Nanobody edits against a halobacterial nucleotidyltransferase domain protein

An arginine on a helix, followed in the next turns by an aspartate and a glutamate, marks this binding site on a nucleotidyltransferase domain-containing protein from Halobacteria. The binder is a nanobody (VHH). Every structure and every effect on binding described here comes from computation, not measurement.

Target sequence: MRLSETNLRRLRDLCLEHYREEESNIRSIILYGGAAKNFVGDEHEPGDFDLNVFFSDQASISSTHGRPEIIGEYDDLEVEVMRNRVPDGMSVRQYVEAQDSKRWRRIREEPIVCIYPGIKRETWE

Starting nanobody: QVQLVESGGGLVQVGGSLRLSCVVSGSIRNFNVLGWYRQAPGKRREMVADIFSSGTAYYAGSVKGRFTISRDNAKKTSYLQMNNVKPEDTGVYYCRLESRSRYWGQGTQVTVSS

Predicted complex (target, then binder):
């Protein structure tokens, strides 16, 4: 397994730096895709780093429609973010479960790792 | 236009010290990441250290405890203090800025001799 918790902390900090002005409105940062599979023990080599960032409804950030935002690189691989505004009174899990797109159905069926506010496997916040 | 200029490279004896500097010119966001990478002949460019606008720093395992990265936000400058250098530290050291885009400096040679 090539990714460590130190690698995930650095990835978290890259994401937080990008969204520093909205940091108080970030509820969680979730790693998914090949990098999440790699962290949990698969020998899958990631082609990029895929993040879902969940903001409170007070954030001045719009939800991503279409292509992810490229926020930087980690070891020559792009760091890609999907932004999500979570309505007040709704948990991140409830928000994710309410999504009905092909993308969200796939994401829910594969490994995830919360990397903010803390590093935890298979949790959304 | 954003440019990165490294300085301070050169010849240093095993166990010695060297300080690299990187000055960023042009307009950049206050929130950014400054870093140092290096490349030895025949090897891939590798991360050495980076430092966030908060002051939080990360290091490659091979340099941890020997190298220190710092930044002066007013001067838009990062510094890499290299202590107790080893032959394996020889290479071209590149400054990197992560802001809205990725920027690289031209590189500065560090050669560790016995």
């Amino acid at each position: 397994m090539r990714l460590s918790e130190t690698n995930l902390r650095r990835l978290r900090d890259l994401c937080l730096e990008h969204y520093r002005e909205e940091e108080s409105n970030i509820r969680s940062i979730i790693l998914y895709g090949g990098a999440a599979k790699n962290f949990v023990g698969d020998e899958h080599e990631p082609g990029d780093f895929d993040l879902n960032v969940f903001f409170s409804d007070q954030a001045s950030i719009s939800s991503t429609h279409g292509r992810p935002e490229i926020i930087g690189e980690y070891d020559d691989l792009e760091v890609e973010v999907m932004r999500n505004r979570v309505p007040d009174g709704m948990s991140v899990r409830q928000y994710v479960e309410a999504q009905d797109s092909k993308r969200w159905r796939r994401i829910r069926e594969e490994p995830i790792v919360c990397i903010y506010p803390g590093i935890k496997r298979e949790t959304w916040e | 236009q954003v440019q990165l200029v490294e300085s301070g490279g050169g010849l240093v004896q095993v166990g010695g010290s060297l300080r690299l500097s990187c000055v960023v010119s042009g307009s950049i966001r206050n929130f950014n990441v400054l870093g140092w990478y290096r490349q030895a002949p025949g090897k891939r460019r590798e991360m050495v250290a980076d430092i966030f606008s908060s002051g939080t720093a990360y290091y490659a395992g091979s340099v941890k405890g020997r190298f220190t990265i710092s930044r002066d936000n007013a001067k838009k400058t990062s510094y890499l203090q290299m202590n107790n250098v080893k032959p394996e530290d020889t290479g071209v050291y590149y400054c990197r800025l992560e802001s809205r885009s990725r920027y690289w400096g031209q590189g500065t040679q560090v050669t560790v001799s016995s």

Numbering is sequential along each chain and follows no antibody scheme. In the starting model, that arginine, target R10, forms a salt bridge with binder D50 and also meets framework residues Y37 and M47. In CDR2, F52 and Y58 lie against the helix and S53 hydrogen bonds to target E17. CDR1 reaches the target around E17 to E21, while R96 and R102 of CDR3 pair with target E73 on a strand. Each variant is made from and compared with the reference, the best design so far, and its edits carry forward only if it becomes the new reference. Edited positions always belong to the binder.

F to L at position 31, Y to I at 58 and S to A at 99 are together strongly disfavored by the calculation. In the reference, F31 rests on target R20 and E21, Y58 hydrogen bonds to target D13 and the backbone of R9, and S99 has no lasting contact. The variant cannot be placed reliably. Isoleucine cannot make the tyrosine's hydrogen bonds, one possible cause.

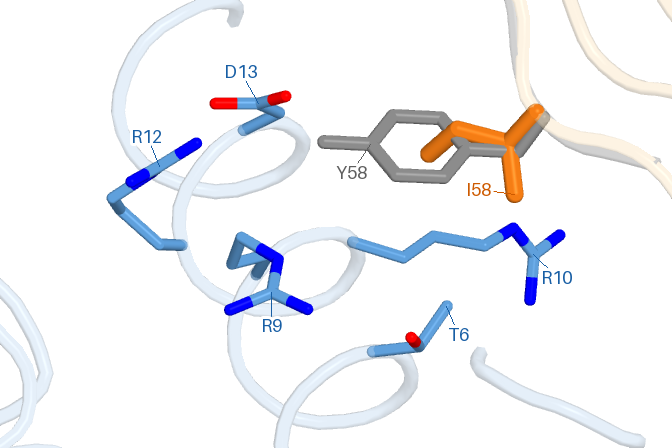
Y to I at 58, overlaid on the reference pose near target R9, R10 and D13, with the old side chain gray, the new one orange and target residues blue. Here and below, any dashes link polar atoms that lie close in one sampled model; the discussion ignores those that don't recur across predictions.

N to G at position 32 comes out ahead in the prediction and becomes the reference. The backbone of N32 hydrogen bonds to target E17, whereas glycine only grazes E17 and R20. Binder F31 loses its packing against target R20 and E21, but F52 gains target R10 and Y58 gains target T6. A more flexible CDR1 may let CDR2 settle closer to the helix.

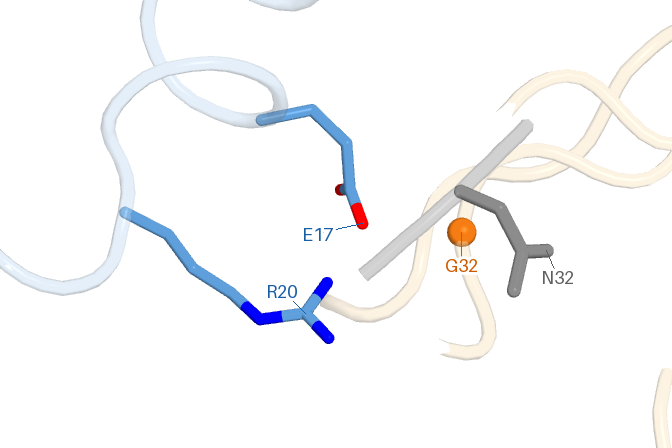
N to G at 32, beside target E17 and R20.

With G to M at position 32, F to L at 52 and Y to F at 58, the modelled interface deteriorates sharply. The reference's F52 covers target R10, D13, L14 and E17, while the variant's position is uncertain. Leucine offers less flat surface, phenylalanine lacks the tyrosine's hydroxyl, and methionine replaces the helpful glycine, so any of them could contribute.

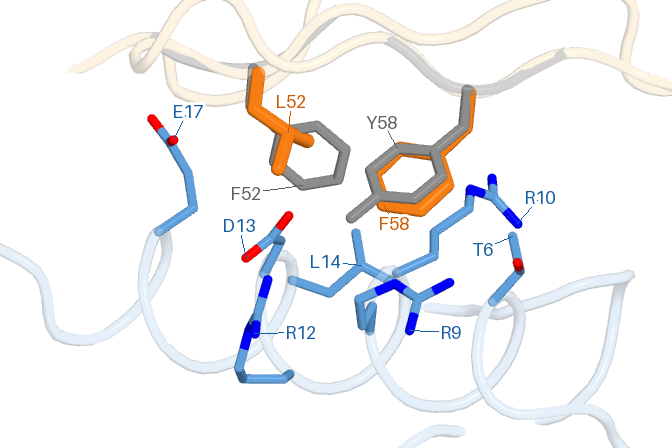
Y to F at 58 and F to L at 52, overlaid on the reference pose near target R10, D13 and L14.

F to I at position 52, Y to S at 58 and R to I at 100 make a variant far inferior by the score. No dependable arrangement emerges. Binder R100 has no stable partner to lose, so the likelier cause is removal of both aromatic rings from the target helix.

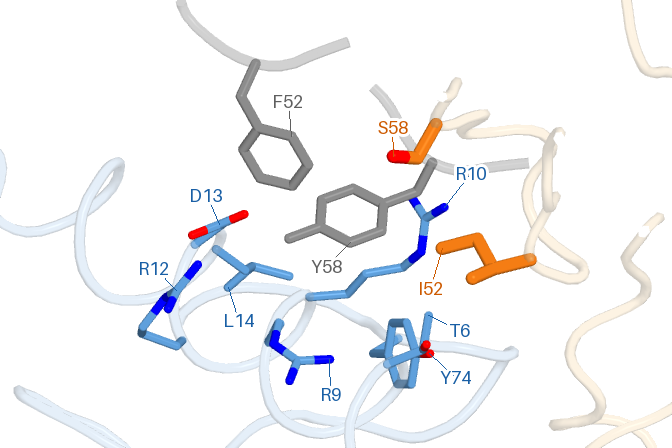
Y to S at 58 and F to I at 52, with target R9, R10, D13 and L14.

D to W at position 50, F to W at 52 and S to W at 53 are expected to hurt greatly. They remove the charge that pairs with target R10 and the hydroxyl that bonds to target E17, and the model finds no convincing fit. Three tryptophans probably also crowd the helix.

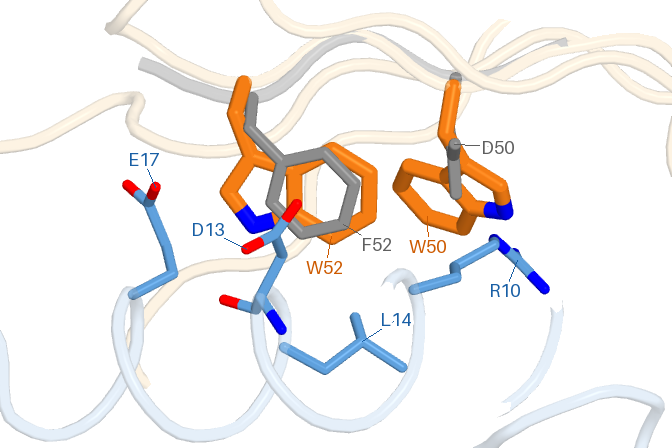
F to W at 52 and D to W at 50, overlaid on the reference pose near target R10, D13 and E17.

V to R at position 33, F to I at 52 and R to I at 96 come out far behind in the prediction. In the reference, V33 and F52 both lie against target E17, and R96 only brushes target E73. The new contacts are unresolved, but a long arginine and the loss of a flat ring could each disturb packing around E17.

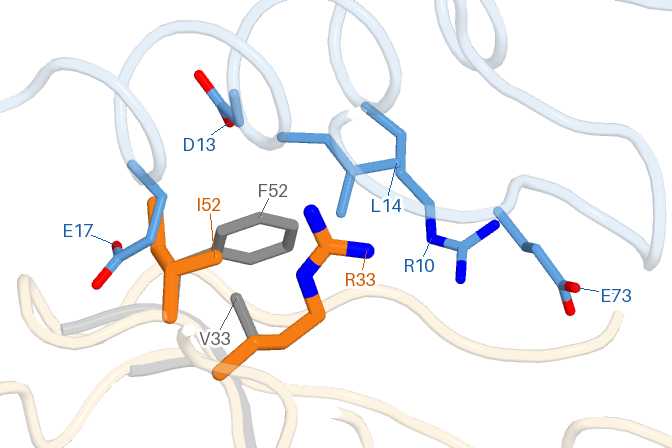
F to I at 52 and V to R at 33, overlaid on the reference pose near target L14, E17 and E73.

Y to N at position 58 with R to K at 102 is heavily disfavored by the calculation. The reference's Y58 spans target T6, R9, R10 and D13, and its R102 forms a salt bridge with target E73. The variant has no trustworthy placement. Lysine keeps the charge whereas asparagine loses the ring, which suggests position 58 without isolating it.

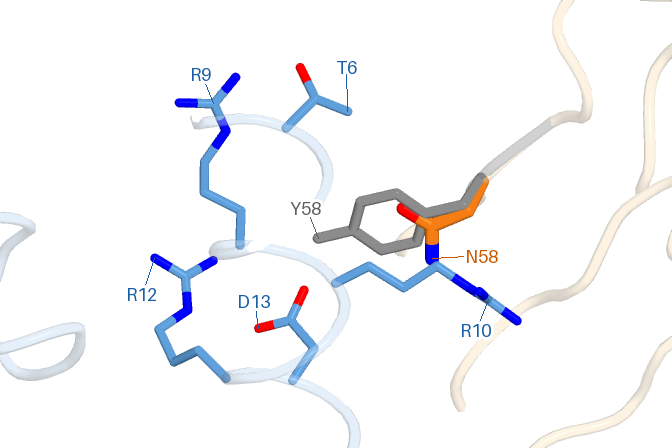
Y to N at 58, overlaid on the reference pose near target T6, R9, R10 and D13.

After G to V at position 32 and D to W at 50, the modelled interface deteriorates severely. The docking becomes uncertain. Tryptophan cannot replace the aspartate's salt bridge to target R10, and valine may stiffen the loop beside target E17 and R20.

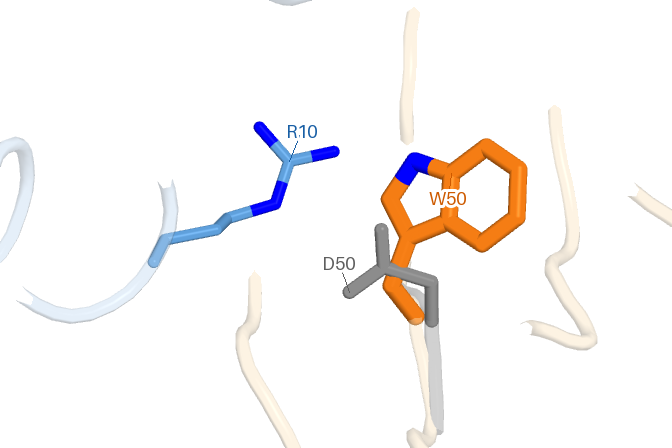
D to W at 50, overlaid on the reference pose beside target R10.

N to E at position 30, F to Q at 31 and Y to E at 58 are far inferior by the score. Binder N30 and F31 only skim the target near R20, so Y58 has the most to lose. Although the variant's geometry is unclear, a glutamate there would plausibly be repelled by target D13.

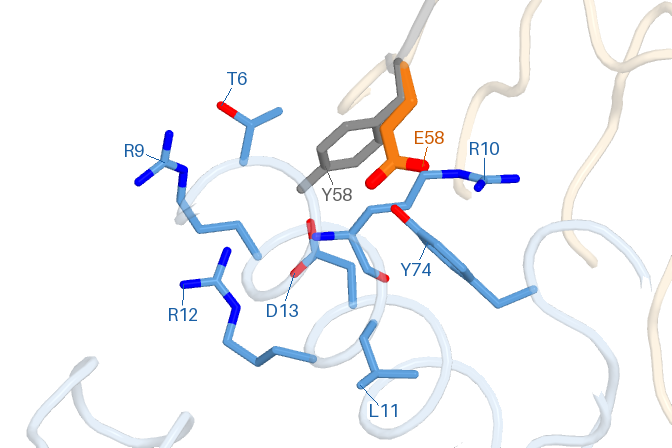
Y to E at 58, overlaid on the reference pose near target R9, R10 and D13.

S to Y at position 53, on its own, is expected to hurt badly. Serine holds target E17 through both its backbone and its hydroxyl, and with tyrosine the nanobody has no well-defined seat. Tyrosine's hydroxyl lies much farther from the backbone, so it probably cannot reproduce this compact grip on a carboxylate.

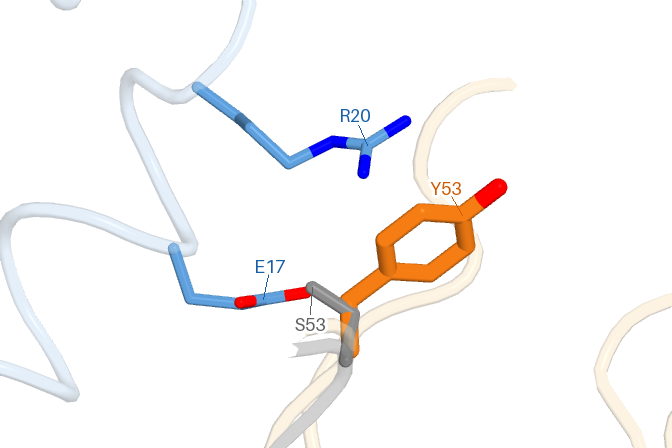
S to Y at 53, with target E17 and R20.

F to K at position 31 falls far behind in the prediction. The reference's F31 makes only glancing contact with target E17 and R20, and the variant yields no reliable complex, so the contacts do not explain a loss this large. Repulsion between the lysine and target R20 is one possibility.

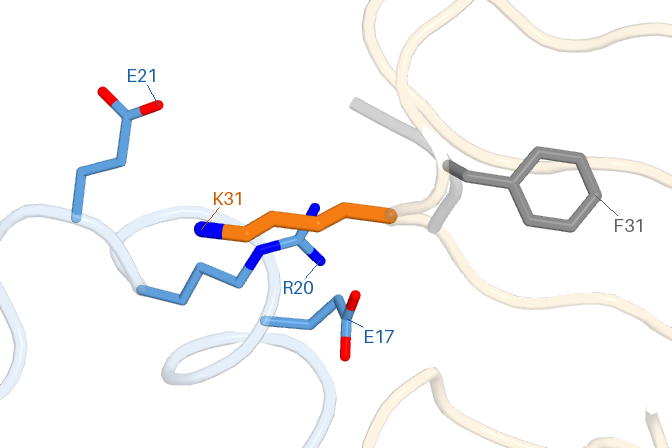
F to K at 31, overlaid on the reference pose near target E17, R20 and E21.

Y to D at position 58 and R to F at 96 are strongly disfavored by the calculation. The first puts an acid where tyrosine bonds to target D13, and the second removes a positive charge near target E73. Both could worsen the charge match, though no credible structure is available to show it.

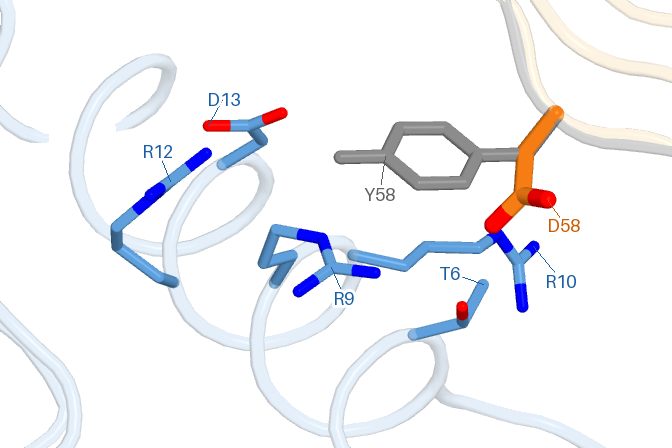
Y to D at 58, overlaid on the reference pose near target R9, R10 and D13.

S to K at position 53 is far inferior by the score. Lysine could in principle pair with target E17, the serine's hydrogen-bond partner, yet the model cannot settle on a complex. Taken with the tyrosine result, this suggests that small size and bond geometry matter more here than opposite charge.

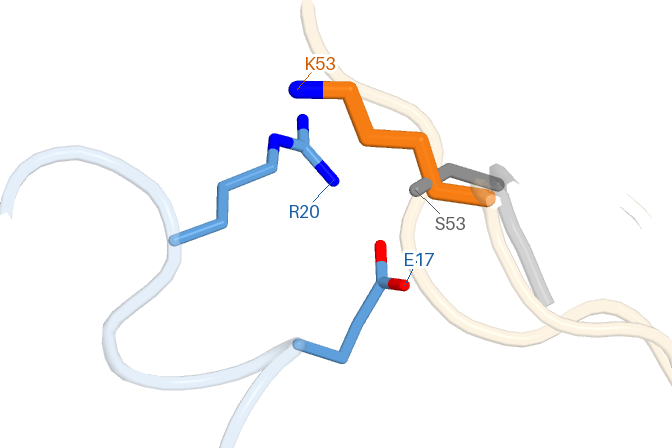
S to K at 53, overlaid on the reference pose near target E17 and R20.

With G to R at position 32, F to H at 52 and Y to M at 58, the modelled interface deteriorates greatly. No new contacts can be assigned. Histidine is more polar than the ring that covers target L14, methionine is a poor substitute for a hydrogen-bond donor at target D13, and arginine adds bulk to CDR1. Their effects cannot be separated.

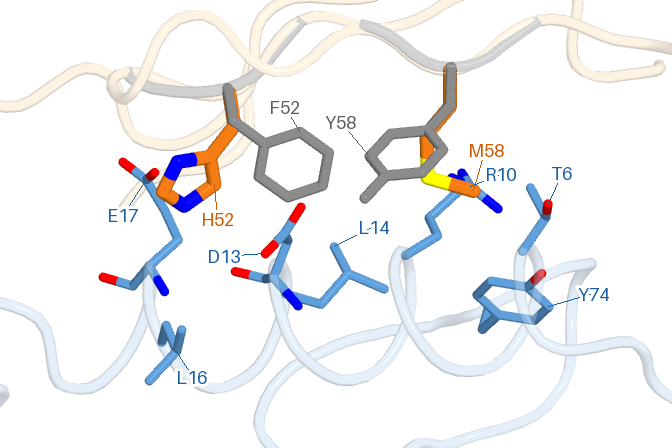
Y to M at 58 and F to H at 52, overlaid on the reference pose near target R10, D13, L14 and E17.

F to Y at position 52 with R to V at 102 is expected to hurt substantially. The binding orientation is left in doubt. An added hydroxyl may fit poorly where F52 sits among target R10, D13, L14 and E17, and valine cannot keep the salt bridge to target E73.

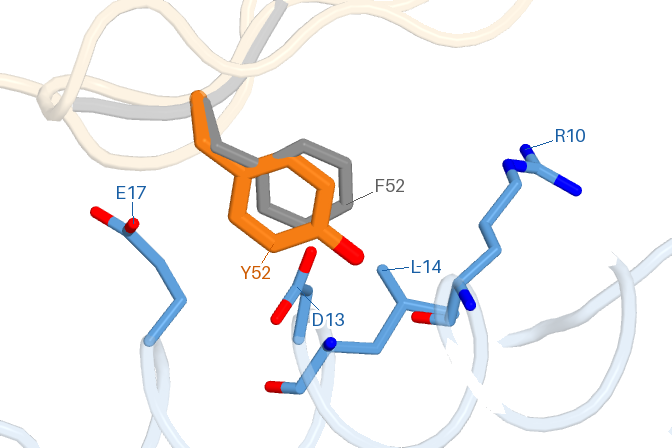
F to Y at 52, overlaid on the reference pose near target R10, D13, L14 and E17.

F to Y at position 31, V to P at 33 and Y to R at 58 come out far behind in the prediction. The variant finds no clear position. Proline may distort the backbone where V33 meets target E17, and arginine at 58 would bring positive charge close to target R9 and R10. F31 has little contact to lose.

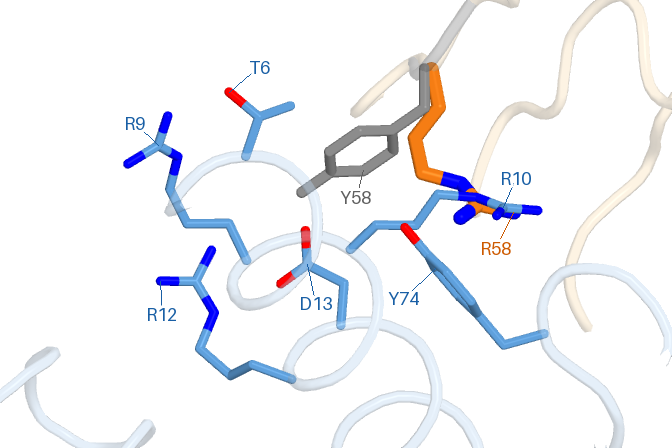
Y to R at 58, overlaid on the reference pose near target R9, R10 and D13.

G to K at position 32, F to H at 52 and Y to F at 58 are disfavored by the calculation by a wide margin. Placement is again unreliable. Keeping a ring at 58 is not enough in this combination, perhaps because the hydrogen bonds to target R9 and D13 are forfeited along with the glycine and the nonpolar ring at 52.

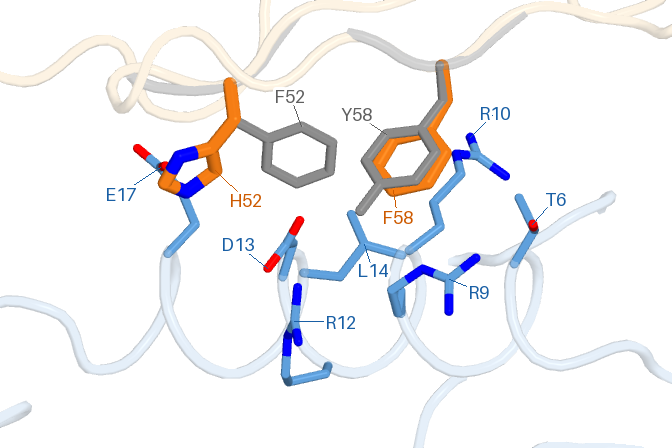
F to H at 52 and Y to F at 58, overlaid on the reference pose near target R9, R10, D13 and L14.

S to T at position 54 and S to G at 101 give a variant that is superior by the score and becomes the reference. Neither serine has a persistent target contact. Afterward T54 lightly brushes target R20, and G101 still has no regular partner. These contacts hardly explain the gain, which may reflect loop shape.

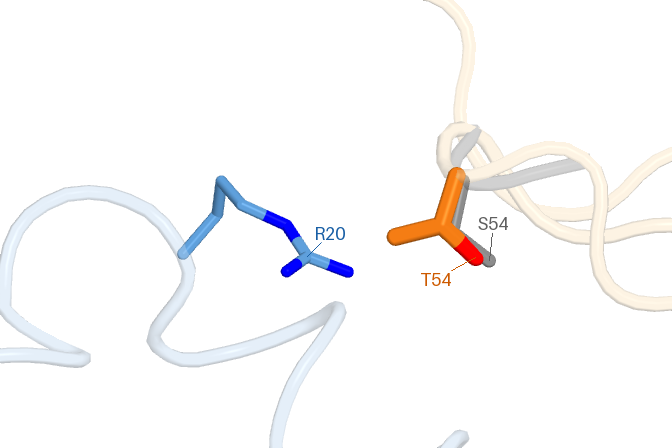
S to T at 54, beside target R20.

With F to L at position 31, E to L at 98 and R to G at 100, the modelled interface improves greatly, and all three edits are kept. Binder E98 only skims target I71, G72 and E73, whereas L98 sits against G72. Binder Y37 gains packing against target E73 and hydrogen bonds to its side chain and backbone, while R102 gives up its packing there. Neither L31 nor G100 holds a steady contact.

Position 98 is a plausible source of the gain, since leucine can cover the surface a target glycine leaves exposed and the edit removes an acid next to target E73. No variant isolates it, however. L31 also appears in the first variant, which suggests that the other edits, or the different background, account for that loss.

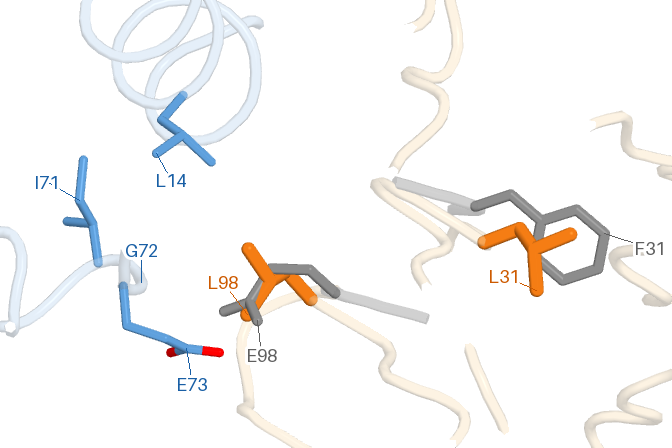
E to L at 98 and F to L at 31, with target L14, I71, G72 and E73.

This variant is the best overall and is far ahead of the start in the prediction. It carries L31, G32, T54, L98, G100 and G101, and its interface is modelled with confidence.

Final nanobody: QVQLVESGGGLVQVGGSLRLSCVVSGSIRNLGVLGWYRQAPGKRREMVADIFSTGTAYYAGSVKGRFTISRDNAKKTSYLQMNNVKPEDTGVYYCRLLSGGRYWGQGTQVTVSS

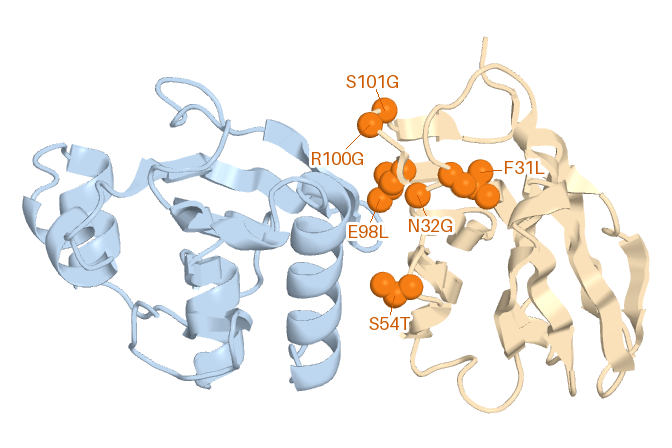
The final complex, with the target pale blue, the binder pale orange and side chains that differ from the start as orange spheres.

On the target helix, the predictions favor an acid at binder position 50 for R10, phenylalanine at 52 across R10, D13, L14 and E17, serine at 53 and valine at 33 for E17, and tyrosine at 58 to bond with D13 and the R9 backbone. Of these, only position 53 is tested alone, so the other preferences rest on contacts and combined edits.

Along the target strand and its acidic loop, they favor a nonpolar side chain at binder position 98 over G72, tyrosine at 37 and arginine at 96 for E73, and arginine at 44 for D76. Binder M47 links target R10 to Y74 and D75, and binder R102 lies against target I70. Glycine is preferred at 32. The changes to avoid, as far as the predictions go, are large side chains at 53, lysine at 31, and combinations that replace D50, F52 or Y58, even with a close chemical relative of either ring.